# A nanobody against a bacterial zinc ribbon domain-containing protein

A tyrosine, the second-to-last residue of the target chain, is the landmark of this site on a bacterial zinc ribbon domain-containing protein. It offers a ring to pack against and polar groups for hydrogen bonds, on a mostly helical surface of leucines and acidic side chains. All structures and binding outcomes described here are computed, not measured.

Target sequence: MRGRMLPCERCGRMVTIRSKGLCPACRAKELPPKERAAIRVKAKPKGKSLAVFFGAHVARLSMTRRSATGAYIPCPGVSNICHLYPKRKYKSVAEDNDNIIYLTADEHTRFDYLLDTMDFDRLLEEFGDTWLLVAKKMRDLAPRVEEAGKLKTRLLSWIEENKDYF

Starting nanobody: QVQLVEYGGGSVQAGGYLRLSCVASGSVSKILSAGWYRQAPGKERELVASIRTSRRTNYADSVKGRFTISRDNAKNTVYLQMNSLKPEDTAVYYCAAKFLGGNGQTYWGQGTQVTVSS

Predicted complex (target, then binder):
Amino acid sequence: MRGRMLPCERCGRMVTIRSKGLCPACRAKELPPKERAAIRVKAKPKGKSLAVFFGAHVARLSMTRRSATGAYIPCPGVSNICHLYPKRKYKSVAEDNDNIIYLTADEHTRFDYLLDTMDFDRLLEEFGDTWLLVAKKMRDLAPRVEEAGKLKTRLLSWIEENKDYF
Amino acid sequence: QVQLVEYGGGSVQAGGYLRLSCVASGSVSKILSAGWYRQAPGKERELVASIRTSRRTNYADSVKGRFTISRDNAKNTVYLQMNSLKPEDTAVYYCAAKFLGGNGQTYWGQGTQVTVSS
């Protein structure tokens, strides 16, 4: 068990304990309906379009609680909303719904590292069919990516070299 | 269940050649990466050659220029062409591979004997 995460006392999911030993989802179920509504309003920030974009995705993930690999996500949050083309460098698709996949926090960290180093063979090895799906999504999205960069070019080349897996 | 089976071992005189095959069968997806390992009596198993999904290869210094690893994805098969064989190449040769959907698990064959006589 990781030292910074503890199991939710109701559902058993590994989370940062948020209130009375419960994850946010289980805590919300213990509150009266008015109090639940107030918490949801505070959790949906207003203002910047990127914050609204993340909030919508967290809400969608909360309905299934499954990563793209099928892994369980007990307490969905922004850390589970993964950009395919990283949002800092590829602003043209930062708020594009096709540029998003849901991953556990650990999967997200590993995915970002491997993608940043462009180790596509390792991505296939560790993420399997999920990486093949992601690669296709990134290829299909590539015409809308306005920014120059090696990622797009090297990904397209890798896909052609490995088309037998698709 | 996944099975890897090595073929093509045998006895040959020094300077000869052999071609090993490693065939993946059972309920398997496509090979992601593969390698050939060998173990001589009294020695530790060592990597001989490996090949990635991108077909990038790697070789032990002792076999560079003499051995060639290749793969045929349609047949789910990995090959080791061994040329200019030396008595020092005598060993049991093992195939190892990782598969799509295998979560990084390495699968091993049972091995095939290669004997190179002077």
């Amino acid at each position: 068990m990781r030292g910074r995460m503890l199991p939710c006392e109701r559902c058993g999911r590994m989370v940062t304990i948020r209130s009375k030993g419960l994850c946010p989802a289980c805590r919300a179920k213990e509150l009266p309906p008015k109090e639940r509504a107030a918490i949801r309003v505070k959790a949906k920030p207003k203002g910047k379009s990127l914050a609204v974009f993340f909030g919508a995705h967290v809400a969608r993930l909360s309905m299934t609680r499954r990563s793209a690999t099928g892994a369980y996500i007990p307490c969905p949050g922004v850390s589970n909303i993964c950009h395919l083309y990283p949002k800092r460098k590829y602003k043209s698709v930062a708020e594009d719904n096709d540029n998003i996949i849901y991953l556990t926090a650990d999967e997200h960290t590993r995915f970002d590292y491997l993608l940043d180093t462009m180790d596509f063979d390792r991505l296939l090895e560790e993420f399997g069919d999920t990486w093949l799906l992601v690669a296709k999504k990134m290829r299909d999205l590539a015409p809308r990516v306005e920014e120059a960069g090696k990622l797009k070019t090297r990904l397209l080349s890798w896909i052609e070299e490995n088309k037998d897996y698709f | 269940q996944v099975q890897l089976v090595e073929y093509g071992g045998g006895s040959v005189q020094a300077g000869g050649y052999l071609r090993l095959s490693c065939v993946a069968s059972g309920s398997v997806s496509k090979i992601l990466s593969a390698g050939w390992y060998r173990q001589a009596p009294g020695k530790e198993r060592e990597l001989v050659a490996s090949i990635r999904t991108s077909r990038r290869t790697n070789y032990a210094d002792s076999v560079k220029g003499r051995f060639t690893i290749s793969r045929d994805n349609a047949k789910n098969t990995v090959y080791l062409q061994m040329n200019s064989l030396k008595p020092e190449d005598t060993a049991v040769y093992y195939c190892a591979a990782k598969f799509l959907g295998g979560n990084g698990q390495t699968y091993w064959g049972q091995g095939t004997q290669v004997t190179v006589s002077s």

Numbering runs sequentially along each chain, not by an antibody scheme. In the starting model, the target's Tyr165 hydrogen-bonds with the binder's Ile31 backbone and framework Arg71, and rests against binder Lys30, Leu32 and Thr53. CDR2 also reaches target Asp121, while CDR3 lies over target Gly128 and Leu132. Each trial modifies the best design so far, called the parent, and is compared with it.

## CDR1 and CDR2 around the target's Tyr165 and Asp121

Trial 1 makes L32M/T53N/S54D, and predicted affinity decreases. In the parent, Leu32 of CDR1 lies against target Leu124, Glu125 and Tyr165, while Thr53 and Ser54 of CDR2 hydrogen-bond to target Asp121. The variant has no reliable pose, so its contacts are unknown and the loss cannot be assigned to one replacement.

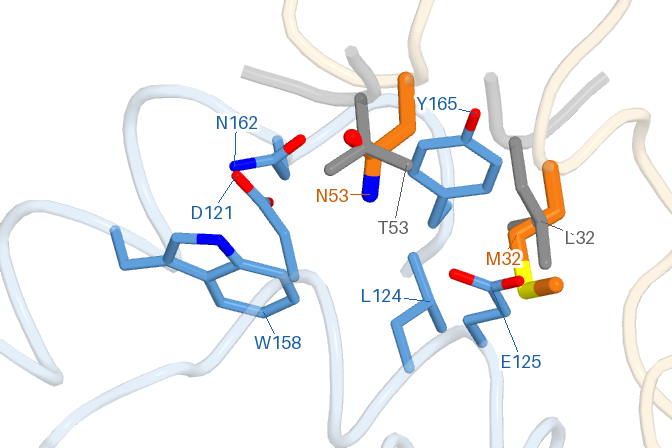
T53N and L32M near target Asp121, Leu124 and Tyr165, with old side chains in gray, new ones in orange and target residues in blue. In every panel, a dashed line is a polar contact in that particular model; only those that persist from model to model count as bonds in the text.

With K30R/S54D in trial 2, predicted affinity decreases sharply. The parent's Lys30, in CDR1, hydrogen-bonds to the backbone of target Asp164 and leans on that residue and Tyr165. Arginine keeps the positive charge, whereas aspartate at 54 trades a hydroxyl donor for an acid. That may be awkward near target Asp121 in this parent, but the variant's placement is too uncertain to tell.

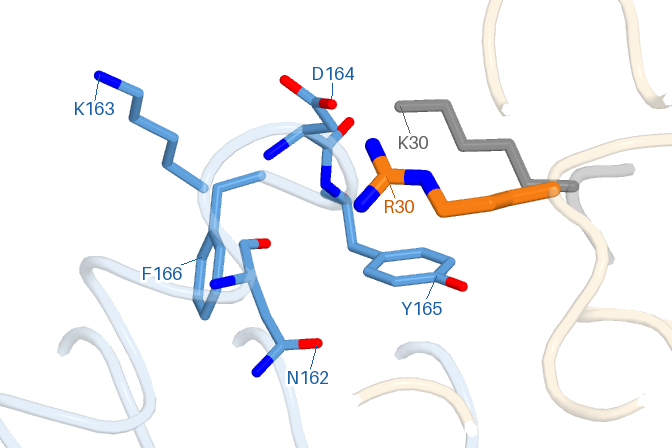
K30R near target Asp164 and Tyr165, with the variant laid onto the parent's pose.

Trial 3, K30F/T53R, decreases predicted affinity. Phenylalanine cannot supply the hydrogen bond that binder Lys30 gives to target Asp164. Arginine is much longer than Thr53, which fits among target Asp121, Leu124 and Tyr165. Lost bonding and crowding are both plausible, though no dependable pose confirms either.

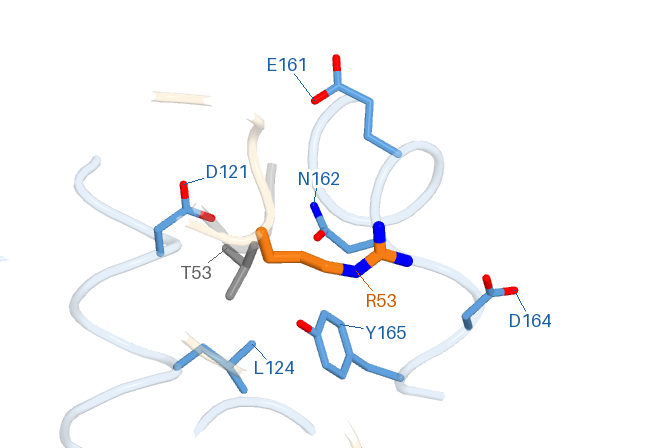
T53R among target Asp121, Leu124, Asn162 and Tyr165.

Trial 4 introduces L32N/S54A, and predicted affinity decreases. Asparagine puts a polar amide where binder Leu32 meets target Leu124 and Tyr165, and alanine removes the hydroxyl that bonds to target Asp121. Either could loosen the interface, but the new contacts cannot be modelled with confidence.

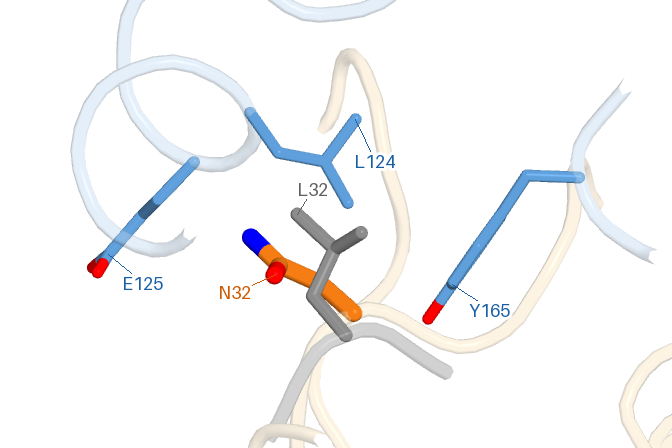
L32N beside target Leu124, Glu125 and Tyr165.

## CDR3 and its neighbours along the target's Asp121 to Asp129

For S54V/K98Y, trial 5, predicted affinity decreases. Valine cannot reproduce the hydrogen bond from binder Ser54 to target Asp121. Lys98 in CDR3 only grazes target Glu125, but tyrosine removes a positive charge facing an acidic surface. Without a trustworthy pose, both explanations are tentative.

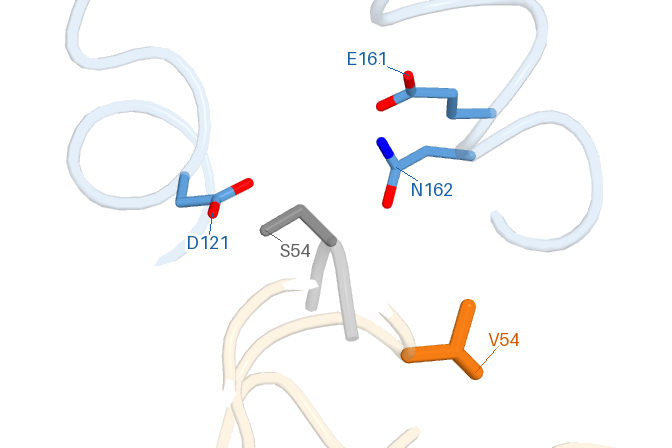
S54V near target Asp121, Glu161 and Asn162, with the variant laid onto the parent's pose.

Trial 6 combines L32Q/L100Y/G104Y and gives a large decrease in predicted affinity. The binder gives up Leu32, which contacts target Leu124 and Tyr165, and Leu100, which covers target Gly128 and Leu132. It also gains a bulky ring at 104, where glycine just brushes target Glu125. No clear pose emerges, perhaps because these larger or more polar groups fit poorly.

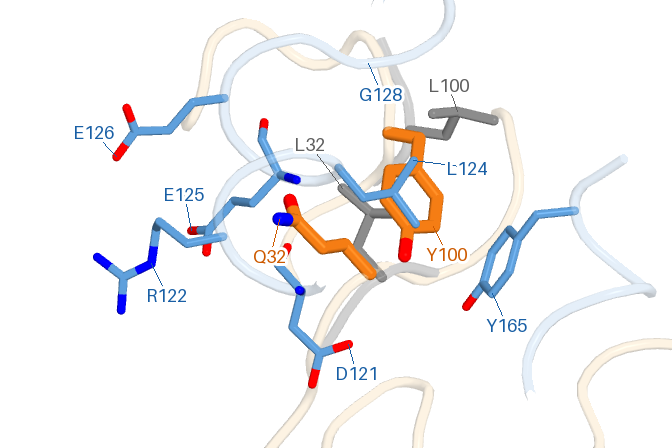
L100Y and L32Q near target Leu124, Glu125, Gly128 and Tyr165, with the variant laid onto the parent's pose.

Trial 7 combines K30R/T53N/L100V, and predicted affinity increases greatly. Binder Arg30 exchanges lysine's contacts with target Asp164 for a salt bridge to Asp129 and a hydrogen bond to the Tyr165 backbone. Binder Asn53 keeps the bond to target Asp121 and adds Asn162, as suits an amide that both donates and accepts. The smaller Val100 settles against target Leu124, Gly128 and Tyr165.

Elsewhere, binder Arg55 gains a salt bridge to target Asp164, and the binder's Gly101 backbone bonds to the backbones of target Leu124 and Glu125. Binder Leu32 loses target Tyr165, and Ser54 releases target Asp121. The interface appears to reseat as a whole, so no single replacement earns the credit. This design becomes the parent.

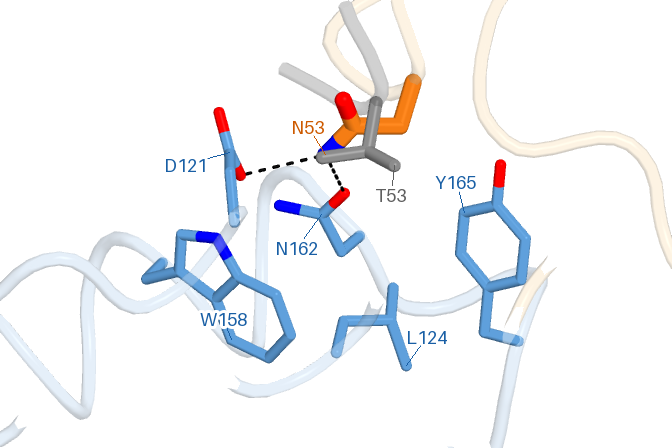
T53N among target Asp121, Asn162 and Tyr165.

With L32M/S54D in trial 8, predicted affinity increases, and both replacements are carried forward. The flexible Met32 keeps leucine's contacts with target Leu124 and Glu125, extends to Asp121, and bonds through its backbone to Tyr165. Binder Asp54 sits near target Glu161, where serine packed before. That pairing of like charges looks unfavorable, although its effect is not isolated.

This design contains every replacement from trial 1. Their different outcome in the presence of Arg30 and Val100 shows how much the parent matters.

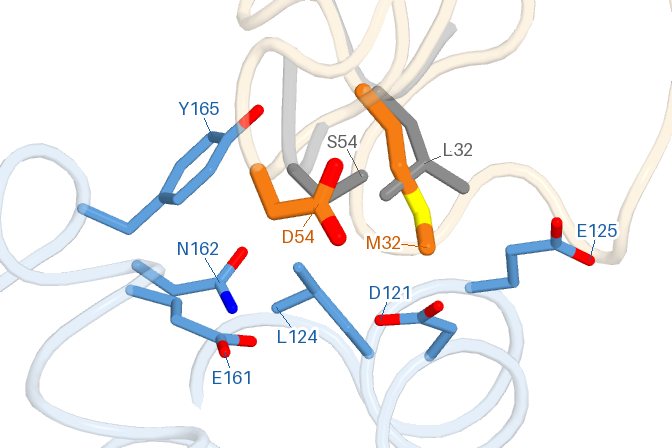
L32M and S54D with target Asp121, Leu124, Glu125, Glu161 and Tyr165.

## The CDR3 backbone and the edge of CDR2

Trial 9 makes D54H/G101H/N103R, and predicted affinity decreases steeply. Binder His54 removes the like-charge pairing and hydrogen-bonds to target Asp164. However, His101 merely rests on target Gly128, without glycine's backbone bonds to Leu124 and Glu125, and Arg103 loses the backbone bond to target Glu125. Binder Asn53 also loses its hold on target Asp121, Asn162 and Tyr165. These losses probably outweigh the new bond.

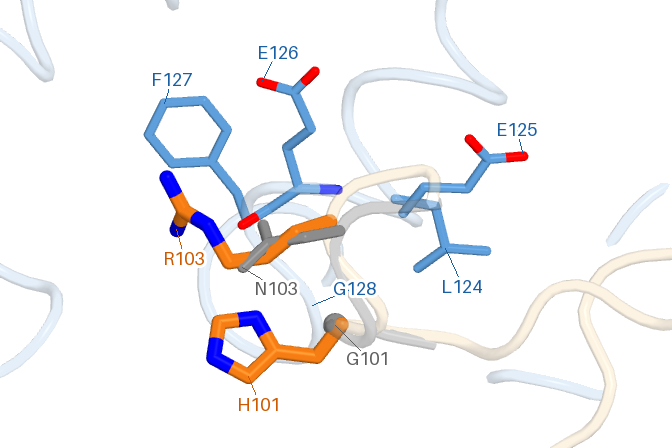
G101H and N103R along target Leu124 to Gly128.

R55K/R56L, in trial 10, brings a large decrease in predicted affinity. Although still positive, binder Lys55 does not keep arginine's salt bridge to target Asp164. Leu56 only skims target Glu161, where Arg56 had no lasting partner. Binder Asp54 now lies near target Asp164 instead of Glu161, and the bonds from binder Ile31 to Tyr165 and Asn53 to Asp121 disappear. Changes at the edge of CDR2 seem to disturb the centre of the site.

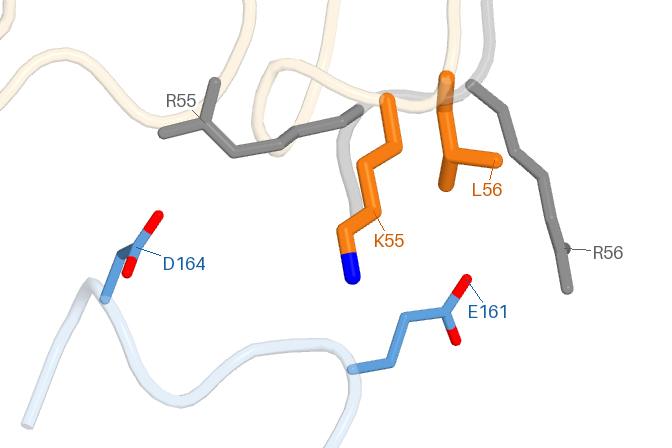
R55K and R56L near target Glu161 and Asp164.

R55S/N103G, in trial 11, increases predicted affinity and gives the next parent. Binder Ser55 also forfeits the salt bridge to target Asp164, so that loss alone is unlikely to explain trial 10. Gly103 retains asparagine's backbone bond to target Glu125. Meanwhile, binder Lys98 gains a salt bridge to Glu125, and Arg30 comes to lie against target Tyr165. Glycine may help CDR3 settle, but the two replacements are not tested separately.

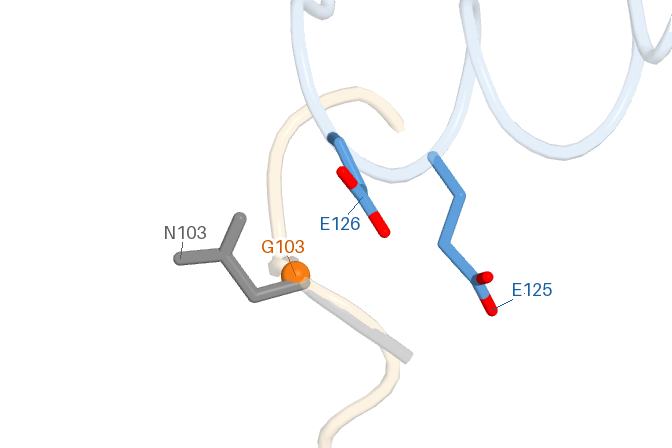
N103G beside target Glu125 and Glu126.

Trial 12 introduces R30N/G103R, and predicted affinity decreases markedly. Asparagine is short and neutral, so it cannot replace the salt bridge from binder Arg30 to target Asp129. Arginine at 103 may disrupt the backbone bond to target Glu125, which is also lost in trial 9. The pose is uncertain, leaving both as inferences.

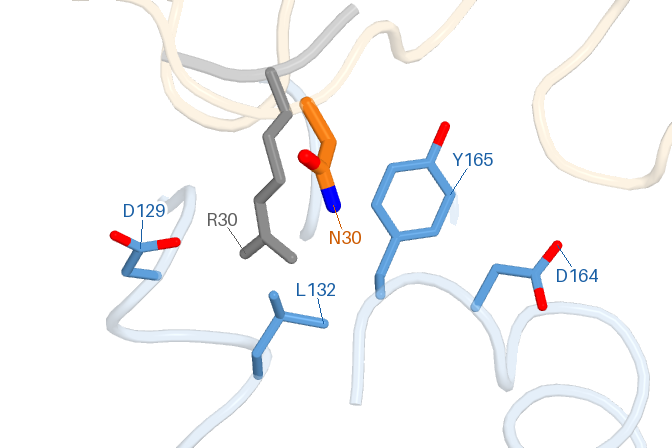
R30N near target Asp129 and Tyr165, with the variant laid onto the parent's pose.

## The target's Asp121, Asn162 and Glu125

Under N53D/G102L/G104E in trial 13, predicted affinity decreases greatly. Aspartate replaces the binder amide that bonds to target Asp121 and Asn162. Leucine adds bulk where Gly102 pairs with the backbone of target Glu125, and Glu104 brings another acid near that residue. Repulsion and a restricted loop are reasonable suspects, but the model gives no firm pose.

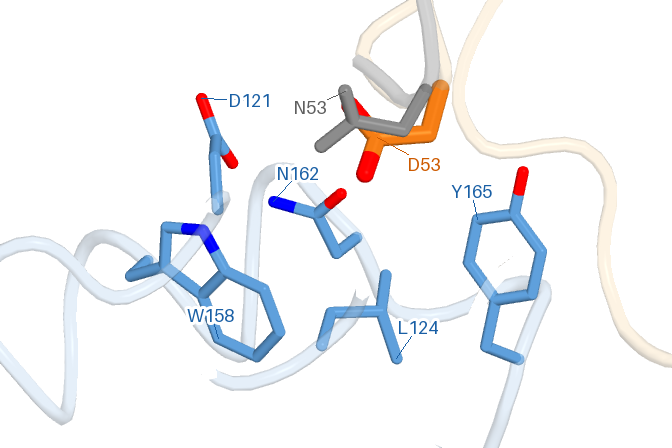
N53D near target Asp121, Asn162 and Tyr165, with the variant laid onto the parent's pose.

Trial 14, N53Q/R56Q/G101M, strongly decreases predicted affinity. The binder adopts a different pose. Its Gln53 leaves target Asp121, Asn162 and Tyr165 for Asp129, and Gln56 loses a faint contact with target Glu161. Binder Met101 lies against target Asp106, Glu107, Arg110 and Phe127, with its backbone bonded to Glu126 instead of Leu124 and Glu125. These contacts apparently do not compensate for the arrangement they replace.

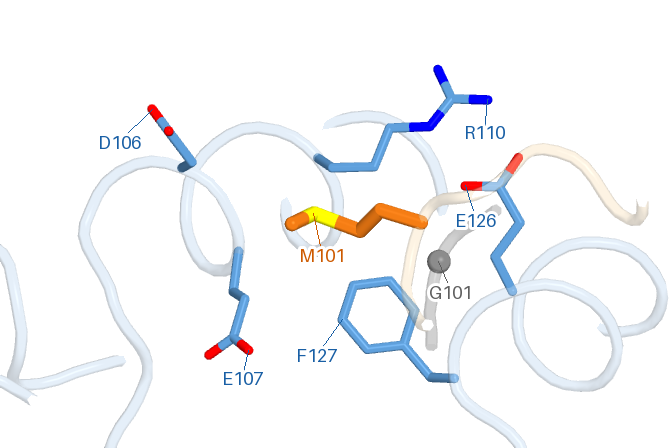
G101M with target Asp106, Glu107, Arg110, Glu126 and Phe127, with the parent laid onto the new pose.

With I31T/M32A/N53H in trial 15, predicted affinity decreases sharply. Binder Thr31 keeps the backbone bond to target Tyr165, and His53 still bonds to target Asp121 and Asn162. Ala32 loses methionine's packing across target Asp121, Leu124 and Glu125, along with its backbone bond to Tyr165. Binder Lys98 also ends up near the positive Arg122 of the target. The shortening at 32 is the most visible loss, though not an isolated cause.

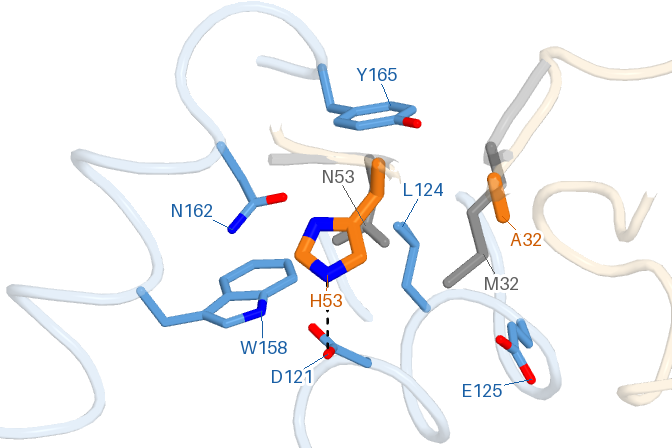
N53H and M32A among target Asp121, Leu124, Glu125, Asn162 and Tyr165.

Trial 16 makes R56S/G101N, and the decrease in predicted affinity is large. Binder Ser56 gives up only a glancing contact with target Glu161. Asn101 preserves the backbone bonds to target Leu124 and Glu125 and adds contact with Gly128. However, binder Lys98 loses its salt bridge to target Glu125 and approaches Arg122. This indirect exchange of attraction for repulsion may contribute to the result.

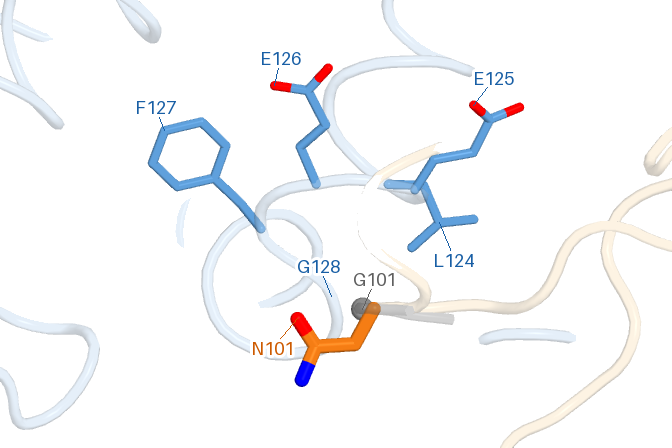
G101N along target Leu124 to Gly128.

For R30W/R52N, trial 17, predicted affinity decreases greatly. In the parent, Arg30 forms a salt bridge with target Asp129, and Arg52 of CDR2 forms one with target Asp121. Neither tryptophan nor asparagine supplies that charge. The variant cannot be placed reliably, which is consistent with the loss of these anchors.

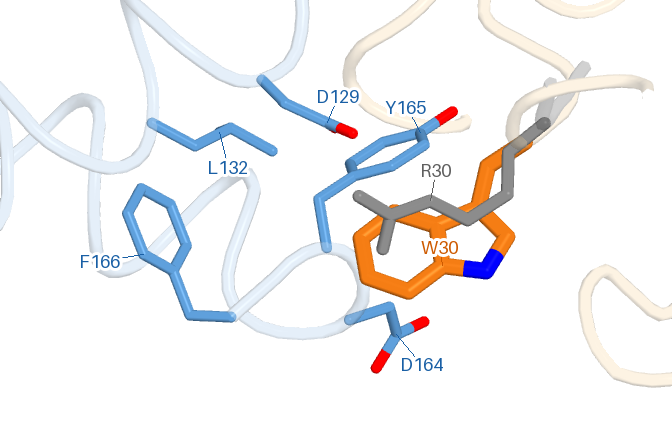
R30W near target Asp129, Leu132 and Tyr165, with the variant laid onto the parent's pose.

## The whole interface

The best design comes from trial 11 and carries K30R/L32M/T53N/S54D/R55S/L100V/N103G. Its predicted affinity is far higher than that of the starting nanobody, and its interface is modelled with confidence.

Final nanobody: QVQLVEYGGGSVQAGGYLRLSCVASGSVSRIMSAGWYRQAPGKERELVASIRNDSRTNYADSVKGRFTISRDNAKNTVYLQMNSLKPEDTAVYYCAAKFVGGGGQTYWGQGTQVTVSS

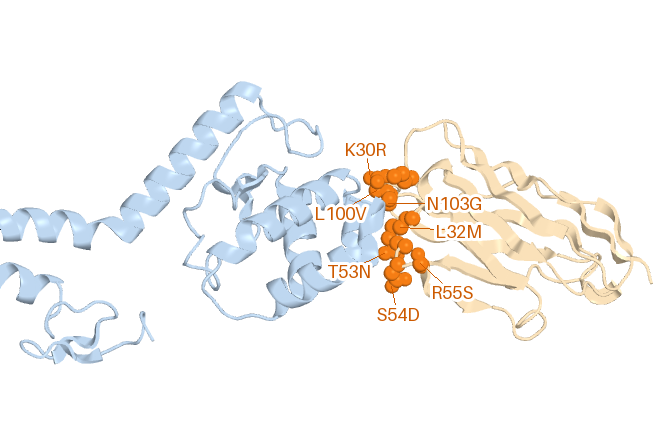
The final complex, with the target in pale blue, the binder in pale orange and side chains that differ from the start as orange spheres.

The predictions favor a binder that surrounds the target's Tyr165 and Leu124. Binder Met32 supplies a long, flexible nonpolar side chain and Val100 a compact one, while Arg71 and the backbones at 31 and 32 hydrogen-bond to the tyrosine. At binder position 53, the short neutral amide of asparagine links target Asp121 and Asn162.

Around this centre, they favor positive side chains matched to particular acids: binder Arg30 with target Asp129, Arg52 with Asp121, and Lys98 with Glu125. Glycines at binder positions 101 to 103 present their backbone to that of target Leu124 and Glu125. A salt bridge to target Asp164 appears dispensable, and binder Asp54 is tolerated near target Glu161.

The predictions disfavor designs that remove the charge at binder position 30, 52 or 98, put a small or polar residue at 32, place an acid or a larger side chain at 53, replace Arg56, or add bulk to the CDR3 glycines. Because every trial changes several residues together, these cautions apply most firmly to the combinations tested.